Student: The target is a RadC-like JAB domain-containing protein from Lactobacillaceae.

Target sequence: MRLIPVKQAENILKQVCKPGKNIAIVLLTRKKDRSLKIERSEHLLTVTEQGYRNETKYISFDNHEGKVILRQAFKREFPRSHEVYINSHWHD

Starting nanobody: QVQLQESGGGLVQAGGSLRLSCAASGGTSSLKMMGWFRQAPGKEREFVAASPRSGGSTYYADSVRGRFTISRDNAKNTVYLEMNSLKPEDTAVYYCAANSRSVFSDTNLDLIPFWGQGTQVTVSS

Folding the sequences together gives this model.
């Protein structure tokens, strides 16, 4: 798990909204009291918020809606963050 | 308006199987997400499975993964739930759900505009 600038995290979120290999990404605040988990599988995104909201959304890649939902979730959970923890790995 | 009609519920012994169907009518060409939720007595409605119109890939709650299969026939605007290896804890009213957007939420059910009236599934030991 490493610490990255918030701008780098935003760029990663834009890229994960494109179809590609299966990947799981977890972003955490520095205090690790809020998180955003993104799982990509083929044409599907699962976005899990834990913090100000505790909710999982299931999103298909068929429009820009996934990018909007991810951006809103990121701003909601990381509103004052300058750096965030990231953990990412491939999964089946 | 979009209307959802479930069928296929009933009583089955533990270890048995059932297949639920949900047919959509009215304005259905825009339904991008269809799926199933369930509500056991005394519990809140919970997510079971979802099938997007655009892909073959599907979502499942952890409690049903490997036992339930969702499938979708876009030509008939119908979604199916094949339930195998049924357990007494699967006893619930099963609700069909649909959204014109490509999104479901497991807890924010107000995001989901279209619901069926439900079909009872009872699994006896």
């Amino acid at each position: 798990m490493r610490l990255i600038p918030v701008k780098q995290a935003e760029n990663i979120l834009k890229q994960v909204c494109k179809p590609g290999k299966n990947i799981a990404i977890v972003l955490l605040t520095r205090k690790k009291d809020r998180s955003l988990k993104i799982e990509r599988s083929e044409h599907l995104l699962t976005v899990t918020e834990q913090g100000y909201r505790n909710e999982t959304k299931y999103i298909s890649f068929d429009n820009h809606e996934g990018k909007v939902i991810l951006r809103q979730a990121f701003k909601r959970e990381f509103p004052r963050s300058h750096e965030v923890y990231i953990n990412s790995h491939w999964h089946d | 308006q979009v209307q959802l009609q479930e069928s296929g519920g009933g009583l089955v012994q533990a270890g048995g199987s059932l297949r639920l169907s949900c047919a959509a009518s009215g304005g259905t060409s825009s339904l991008k997400m269809m799926g199933w939720f369930r509500q056991a007595p005394g519990k809140e409605r919970e997510f079971v499975a979802a099938s997007p119109r655009s892909g073959g890939s599907t979502y499942y709650a952890d409690s049903v993964r490997g036992r339930f299969t969702i499938s979708r026939d876009n030509a008939k605007n119908t979604v199916y739930l094949e339930m195998n290896s049924l357990k007494p804890e699967d006893t619930a009213v099963y609700y069909c759900a649909a959204n014109s957007r490509s999104v479901f939420s497991d807890t924010n059910l107000d995001l989901i505009p279209f619901w069926g009236q439900g079909t009872q599934v009872t699994v006896s030991s």

Tutor: Every structure and binding effect discussed here is predicted by computation, not measured.

Student: The first trial is S102G in the binder's CDR3, numbering sequentially along each chain. What does Ser102 touch, and what happens without it?

Tutor: It rests against the target's Ser60, shares a backbone hydrogen bond with it, and hydrogen-bonds to the target's Asp62. The mutant is predicted to bind much more tightly and becomes the current lead. Gly102 keeps only the backbone bond, and the binder's Pro52 loses its packing against the target's Leu44. Glycine's small size or flexibility may let the backbones pair more comfortably.

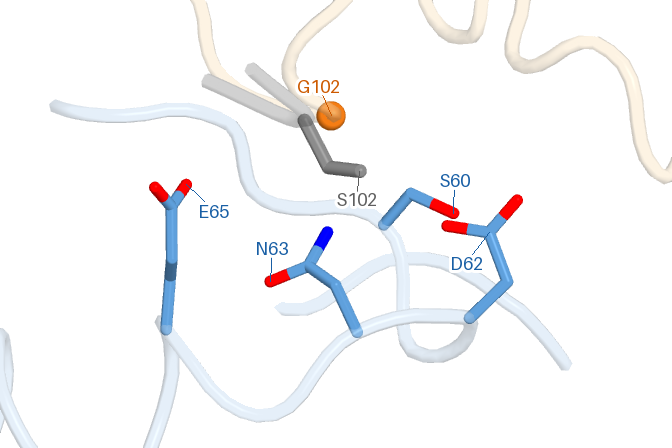
S102G, with the old side chain in gray, the new residue in orange, and target residues Ser60, Asp62, Asn63 and Glu65 in blue. Dashes in these pictures mark polar contacts in a single prediction; the description keeps to bonds found in a majority of the models.

Student: What about T107K, further along CDR3?

Tutor: Thr107 only grazes the target's Asn54 and Glu55. The mutation is expected to enhance affinity, so it joins S102G in the current lead. Lys107 lies against Glu55, and a long, positive side chain plausibly suits that acidic neighbor.

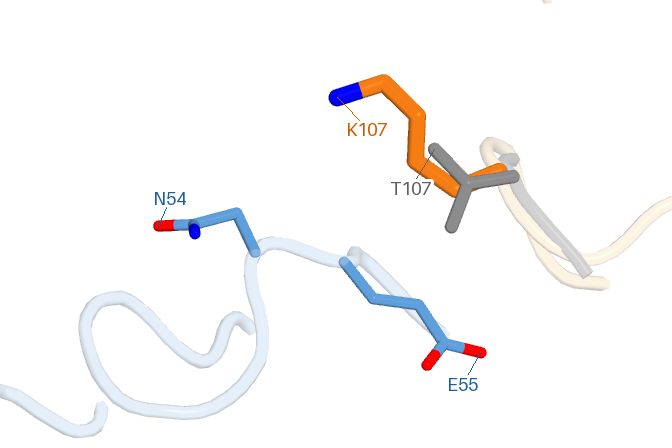
T107K beside the target's Asn54 and Glu55.

Student: And N108L, next door?

Tutor: Asn108 makes only faint contact with the target's Glu55. Leucine is expected to hurt considerably, although it packs against that glutamate. A greasy group may be a poor partner for a carboxylate that prefers water or polar company.

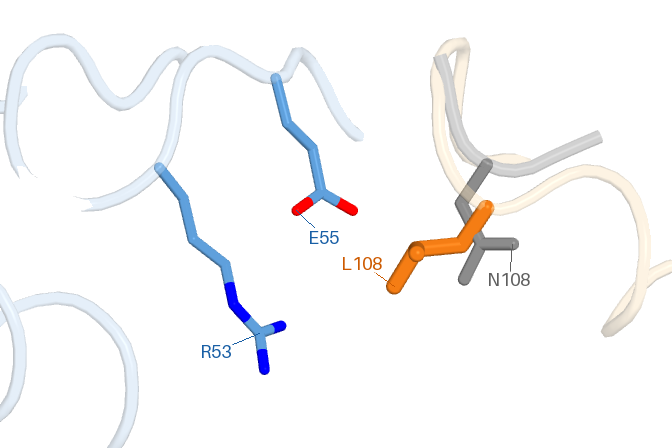
N108L with the target's Arg53 and Glu55.

Student: How does G102D fare?

Tutor: Gly102 pairs its backbone with the target's Ser60. With aspartate, the binder is predicted to bind far more weakly. The pairing survives and the side chain presses on Ser60, but the binder's Lys32 loses its hydrogen bond to the target's Asp62 backbone, and its Phe104 stops packing on the target's Tyr58. Crowding here may unsettle nearby contacts.

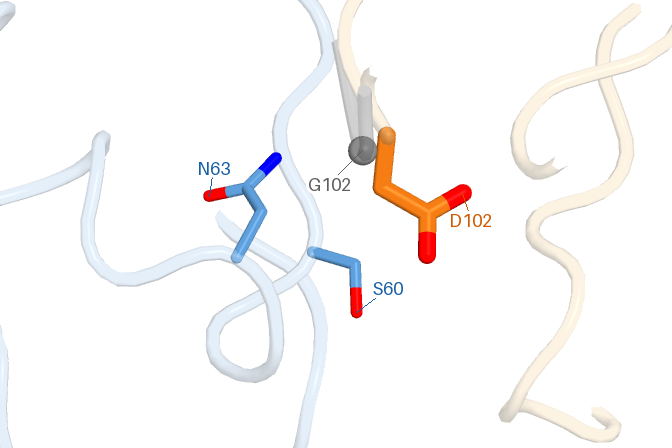
G102D near the target's Ser60 and Asn63.

Student: What does F104S do?

Tutor: Phe104, in CDR3, lies against the target's Tyr58 and also bonds to it backbone to backbone. Serine is predicted to be very harmful. No reliable bound arrangement emerges, so its contacts are unknown, but losing the ring probably removes an important hydrophobic support.

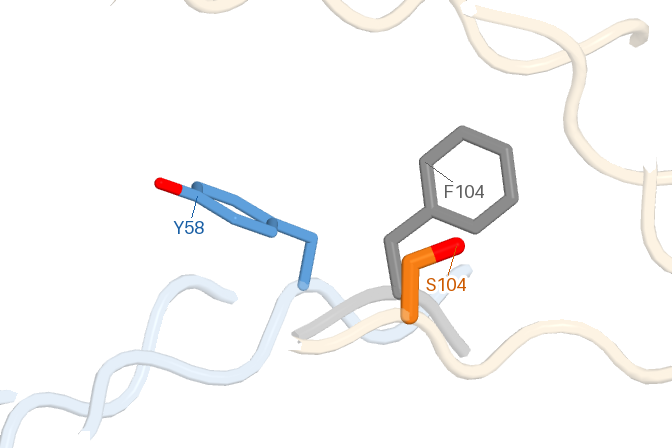
F104S and the target's Tyr58.

Student: And V103I, just before it?

Tutor: Val103 sits against the target's Lys57 and Ile69. Isoleucine is predicted to be harmless, with no clear gain, so valine stays. The longer side chain keeps Ile69 and reaches the target's Asn63 and Glu65 in place of Lys57. Either branched hydrophobic residue seems to serve.

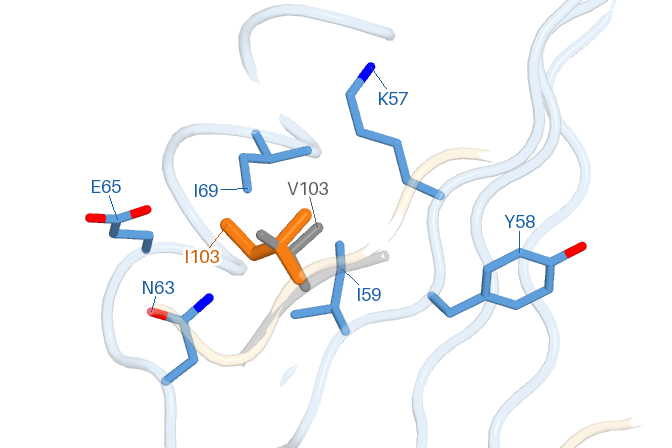
V103I among the target's Lys57, Ile59, Asn63, Glu65 and Ile69.

Student: What happens with L111G?

Tutor: Leu111, later in CDR3, leans on the target's Lys57. Removing its side chain is expected to reduce affinity sharply. Gly111 has no lasting contact with the target, and new packing by the binder's Lys32 and Met33 does not compensate. Leucine may both cover the lysine's hydrocarbon stem and steady the loop.

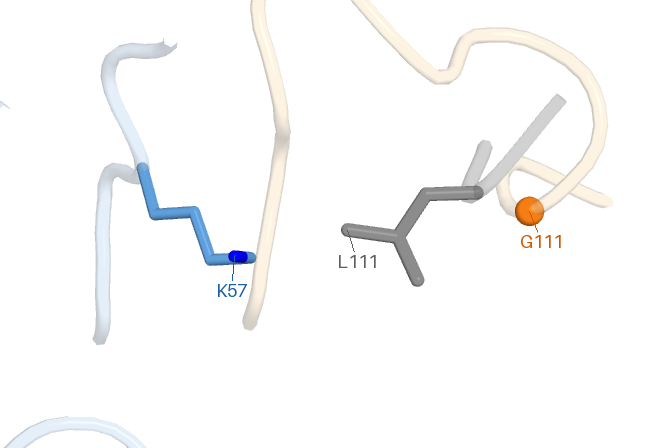
L111G with the target's Lys57.

Student: Suppose G102S puts serine back, now that Lys107 is present?

Tutor: Gly102 offers just its backbone bond to the target's Ser60. The reversal is predicted to bind much more weakly. Serine regains its packing on Ser60 and its bond to the target's Asp62, and adds a bond to Ser60's backbone, yet the binder's Lys32 lets go of the Asp62 backbone. Even a small side chain appears to cost more than its hydrogen bonds repay.

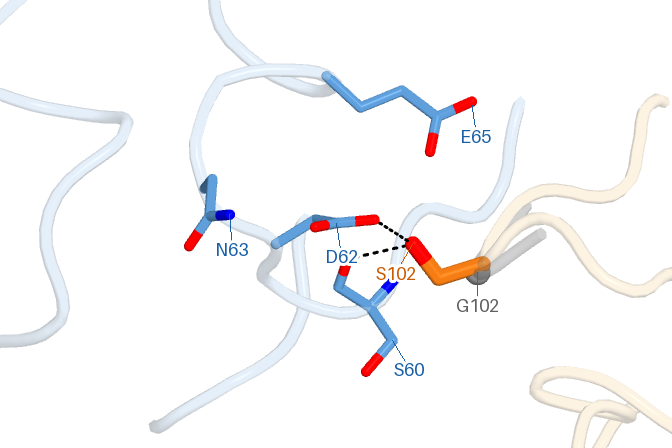
G102S near the target's Ser60, Asp62, Asn63 and Glu65.

Student: Over in CDR2, what about Y59W?

Tutor: The binder's Tyr59 rests on the target's Leu44 and Tyr58. Tryptophan is expected neither to help nor to hurt, and is not kept. It retains those contacts, reaches the target's Ile59 and hydrogen-bonds to its Thr46. A larger ring evidently fits, but the added contacts bring no predicted benefit.

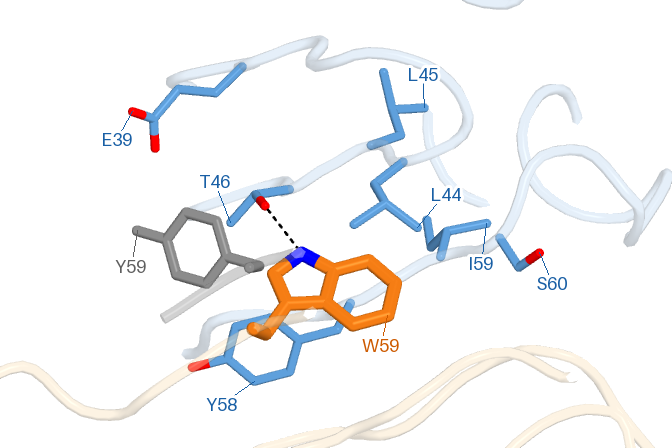
Y59W with the target's Leu44, Thr46, Tyr58 and Ile59.

Student: And P52K, in the same loop?

Tutor: Pro52 just brushes the target's Ser60. Lysine is expected to hurt badly. It packs against Ser60, while the binder's Lys32 again loses its bond to the target's Asp62 backbone. The long chain may crowd this region, or CDR2 may need proline's rigidity.

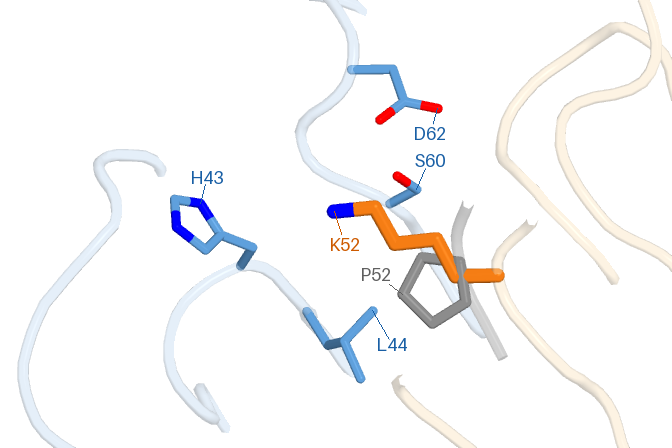
P52K near the target's His43, Leu44, Ser60 and Asp62.

Student: Back in CDR3, how does R101L turn out?

Tutor: Arg101 lies along the target's Glu65 and forms a salt bridge with it. The leucine variant is predicted to bind far more weakly. Both interactions vanish, leaving a hydrogen bond from the binder's backbone to the target's Asn63. The lost charge pairing is the likely cause.

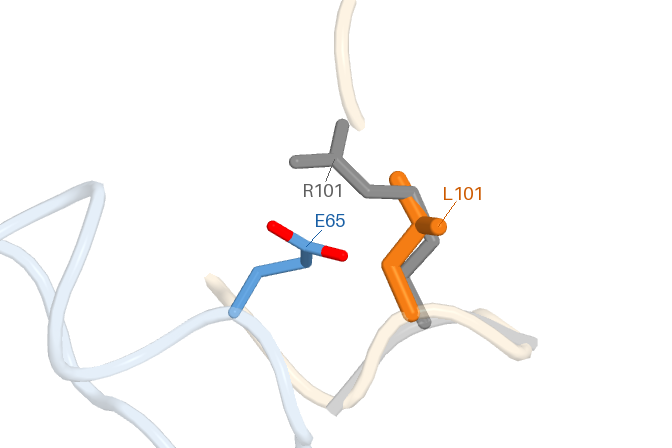
R101L and the target's Glu65.

Student: What if R101H replaces that same arginine?

Tutor: The salt bridge and packing with the target's Glu65 are again at stake, and this mutation too is predicted to be very harmful. Like leucine, histidine bonds through its backbone to the target's Asn63 and misses Glu65. It is shorter than arginine and mostly uncharged at neutral pH, so polarity alone seems insufficient.

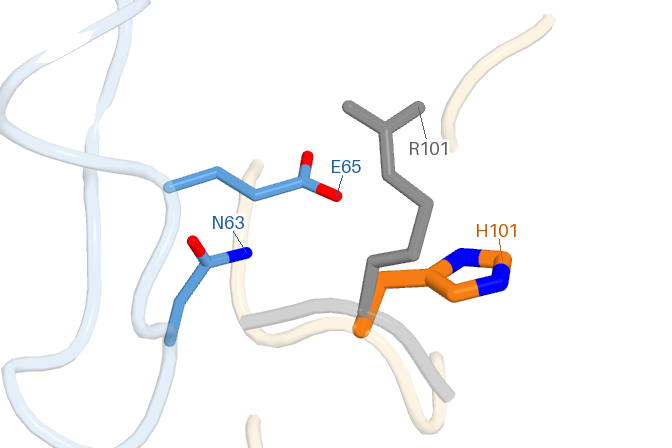
R101H with the target's Asn63 and Glu65.

Student: How about G102N, with an uncharged amide?

Tutor: It replaces the glycine whose backbone pairs with the target's Ser60, and is expected to reduce affinity greatly. Asparagine behaves like aspartate: it keeps the pairing and presses on Ser60, while the binder's Lys32 bond and Phe104 packing disappear. That points to bulk or backbone shape more than negative charge.

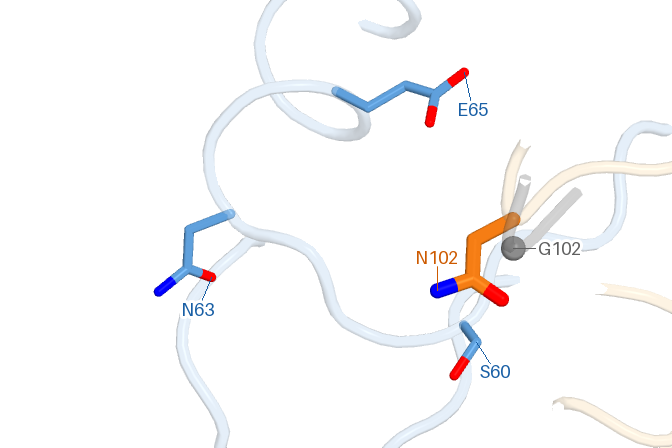
G102N near the target's Ser60, Asn63 and Glu65.

Student: What comes of V103S?

Tutor: This takes away the valine lying against the target's Lys57 and Ile69. The result is predicted to bind much more weakly, and the complex is too uncertain to describe. Since isoleucine is tolerated, the site probably needs nonpolar bulk that serine cannot supply.

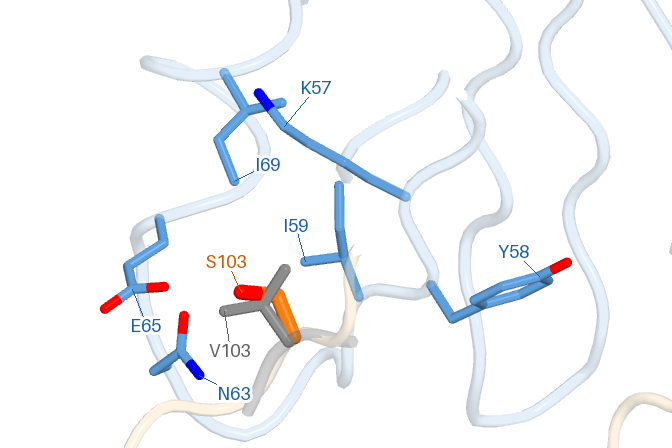
V103S among the target's Lys57, Ile59 and Ile69.

Student: F104Y adds only a hydroxyl. What is the effect?

Tutor: Phe104 has both ring packing and a backbone bond with the target's Tyr58. Tyrosine is expected to hurt a great deal. The backbone bond remains, but the packing goes, and CDR2 picks up contacts elsewhere. The hydroxyl may force the ring out of position. Taken with serine, this suggests a need for a well-fitted, nonpolar ring.

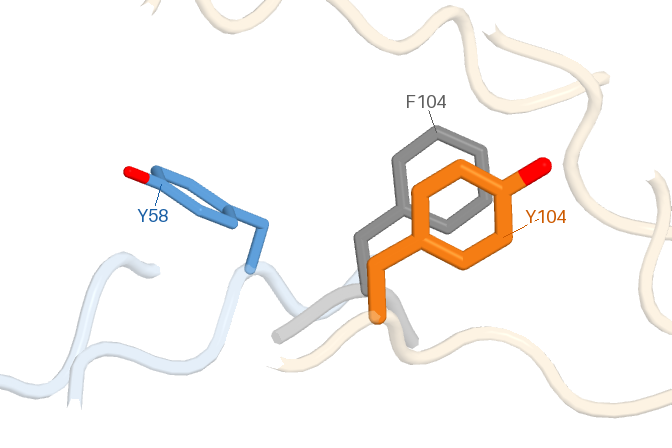
F104Y and the target's Tyr58.

Student: In CDR1, what about K32R?

Tutor: Lys32 hydrogen-bonds to the backbone of the target's Asp62. Arginine is predicted to be harmless but no better, so lysine remains. Arg32 hardly reaches Asp62, which is a useful caution: losing this bond cannot by itself explain the setbacks it accompanies in other trials.

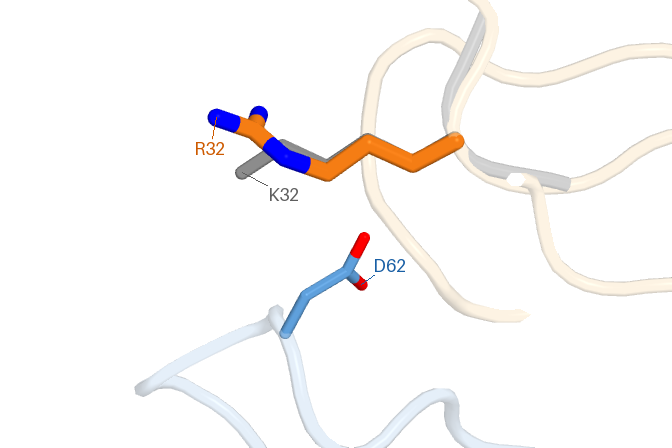
K32R beside the target's Asp62.

Student: And G102H?

Tutor: Once more the starting point is glycine's backbone bond to the target's Ser60. Histidine is predicted to be strongly harmful. It keeps that bond, packs on the target's Ser60, Asp62 and Asn63, and gains hydrogen bonds with Asn63 and Glu65. However, the binder's Phe104 packing and Lys32 bond are lost. Every side chain tried here touches Ser60 and fares poorly, consistent with a fit that suits glycine best.

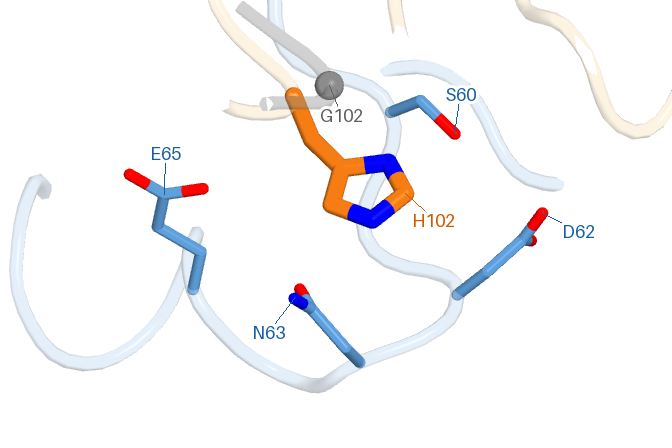
G102H near the target's Ser60, Asp62, Asn63 and Glu65.

Student: What does S54A do in CDR2?

Tutor: Ser54 skims the target's His43, Ser60 and Asp62. Alanine is expected to leave affinity about the same and is not adopted. It only grazes Asp62, so the serine hydroxyl seems to contribute little in the current lead.

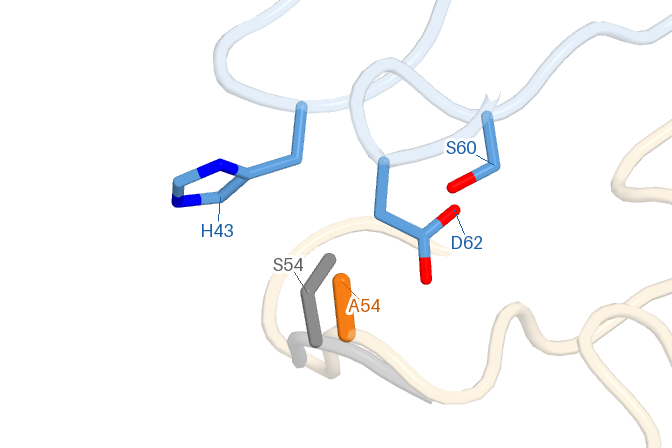
S54A with the target's His43, Ser60 and Asp62.

Student: And Y59G?

Tutor: This removes the binder's ring from the target's Leu44 and Tyr58. The mutation is predicted to be helpful and enters the current lead. Gly59 scarcely touches either residue, while the binder's Met33 now packs on Leu44 and its Lys32 on the target's Asp62 and Asn63. The binder may settle differently without the ring. Still, tryptophan is tolerated here, and some of these new contacts also appear in unfavorable variants, so the contacts do not fully explain the gain.

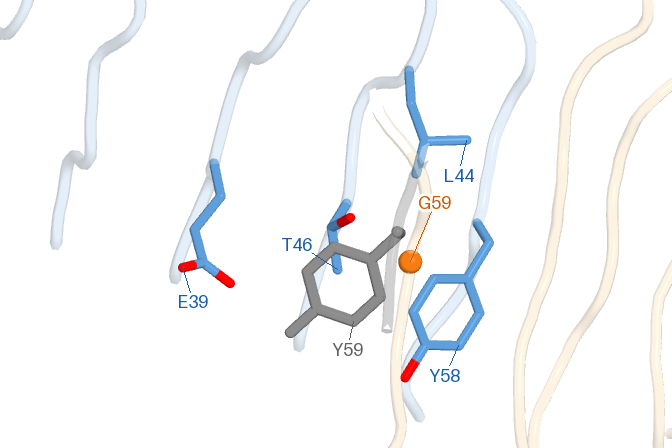
Y59G with the target's Glu39, Leu44, Thr46 and Tyr58.

Student: Which design comes out best overall?

Tutor: The one carrying S102G, T107K and Y59G. It is predicted to bind much more tightly than the starting nanobody, and its interface is modelled with confidence.

Final sequence: QVQLQESGGGLVQAGGSLRLSCAASGGTSSLKMMGWFRQAPGKEREFVAASPRSGGSTGYADSVRGRFTISRDNAKNTVYLEMNSLKPEDTAVYYCAANSRGVFSDKNLDLIPFWGQGTQVTVSS

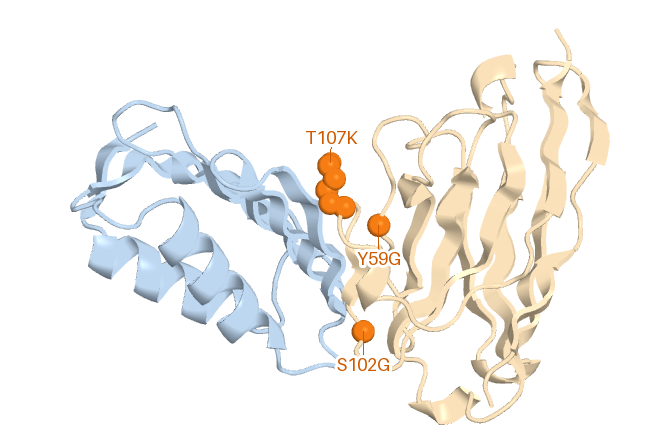
The whole final complex, with the target in pale blue, the binder in pale orange and the side chains that differ from the start as orange spheres.

Student: So what does this target want from a binder?

Tutor: The predictions favor a CDR3 that runs along a target strand, with the binder's Gly102, Phe104 and Asp106 pairing backbones with the target's Ser60, Tyr58 and Thr56. On the binder, they favor glycine at 102, valine or isoleucine at 103 against the target's Ile69, and phenylalanine at 104 against its Tyr58. Positive side chains flank this stretch, with Arg101 bridging to the target's Glu65 and Lys107 lying against its Asn54 and Glu55.

Outside CDR3, the binder's Met33, Phe47 and Pro52 pack against the surface around the target's Leu44 and Tyr58, though of these only Pro52 is tested. Binder position 59 does best with glycine, while 32 and 54 accept conservative changes.

The predictions disfavor every side chain tried at binder position 102, serine at 103, serine or tyrosine at 104, and leucine or histidine at 101. They also argue against lysine at 52, leucine at 108 and stripping away Leu111. Extra contacts alone are a poor guide to predicted affinity here, and close backbone pairing with well-matched side chains around it appears to matter more.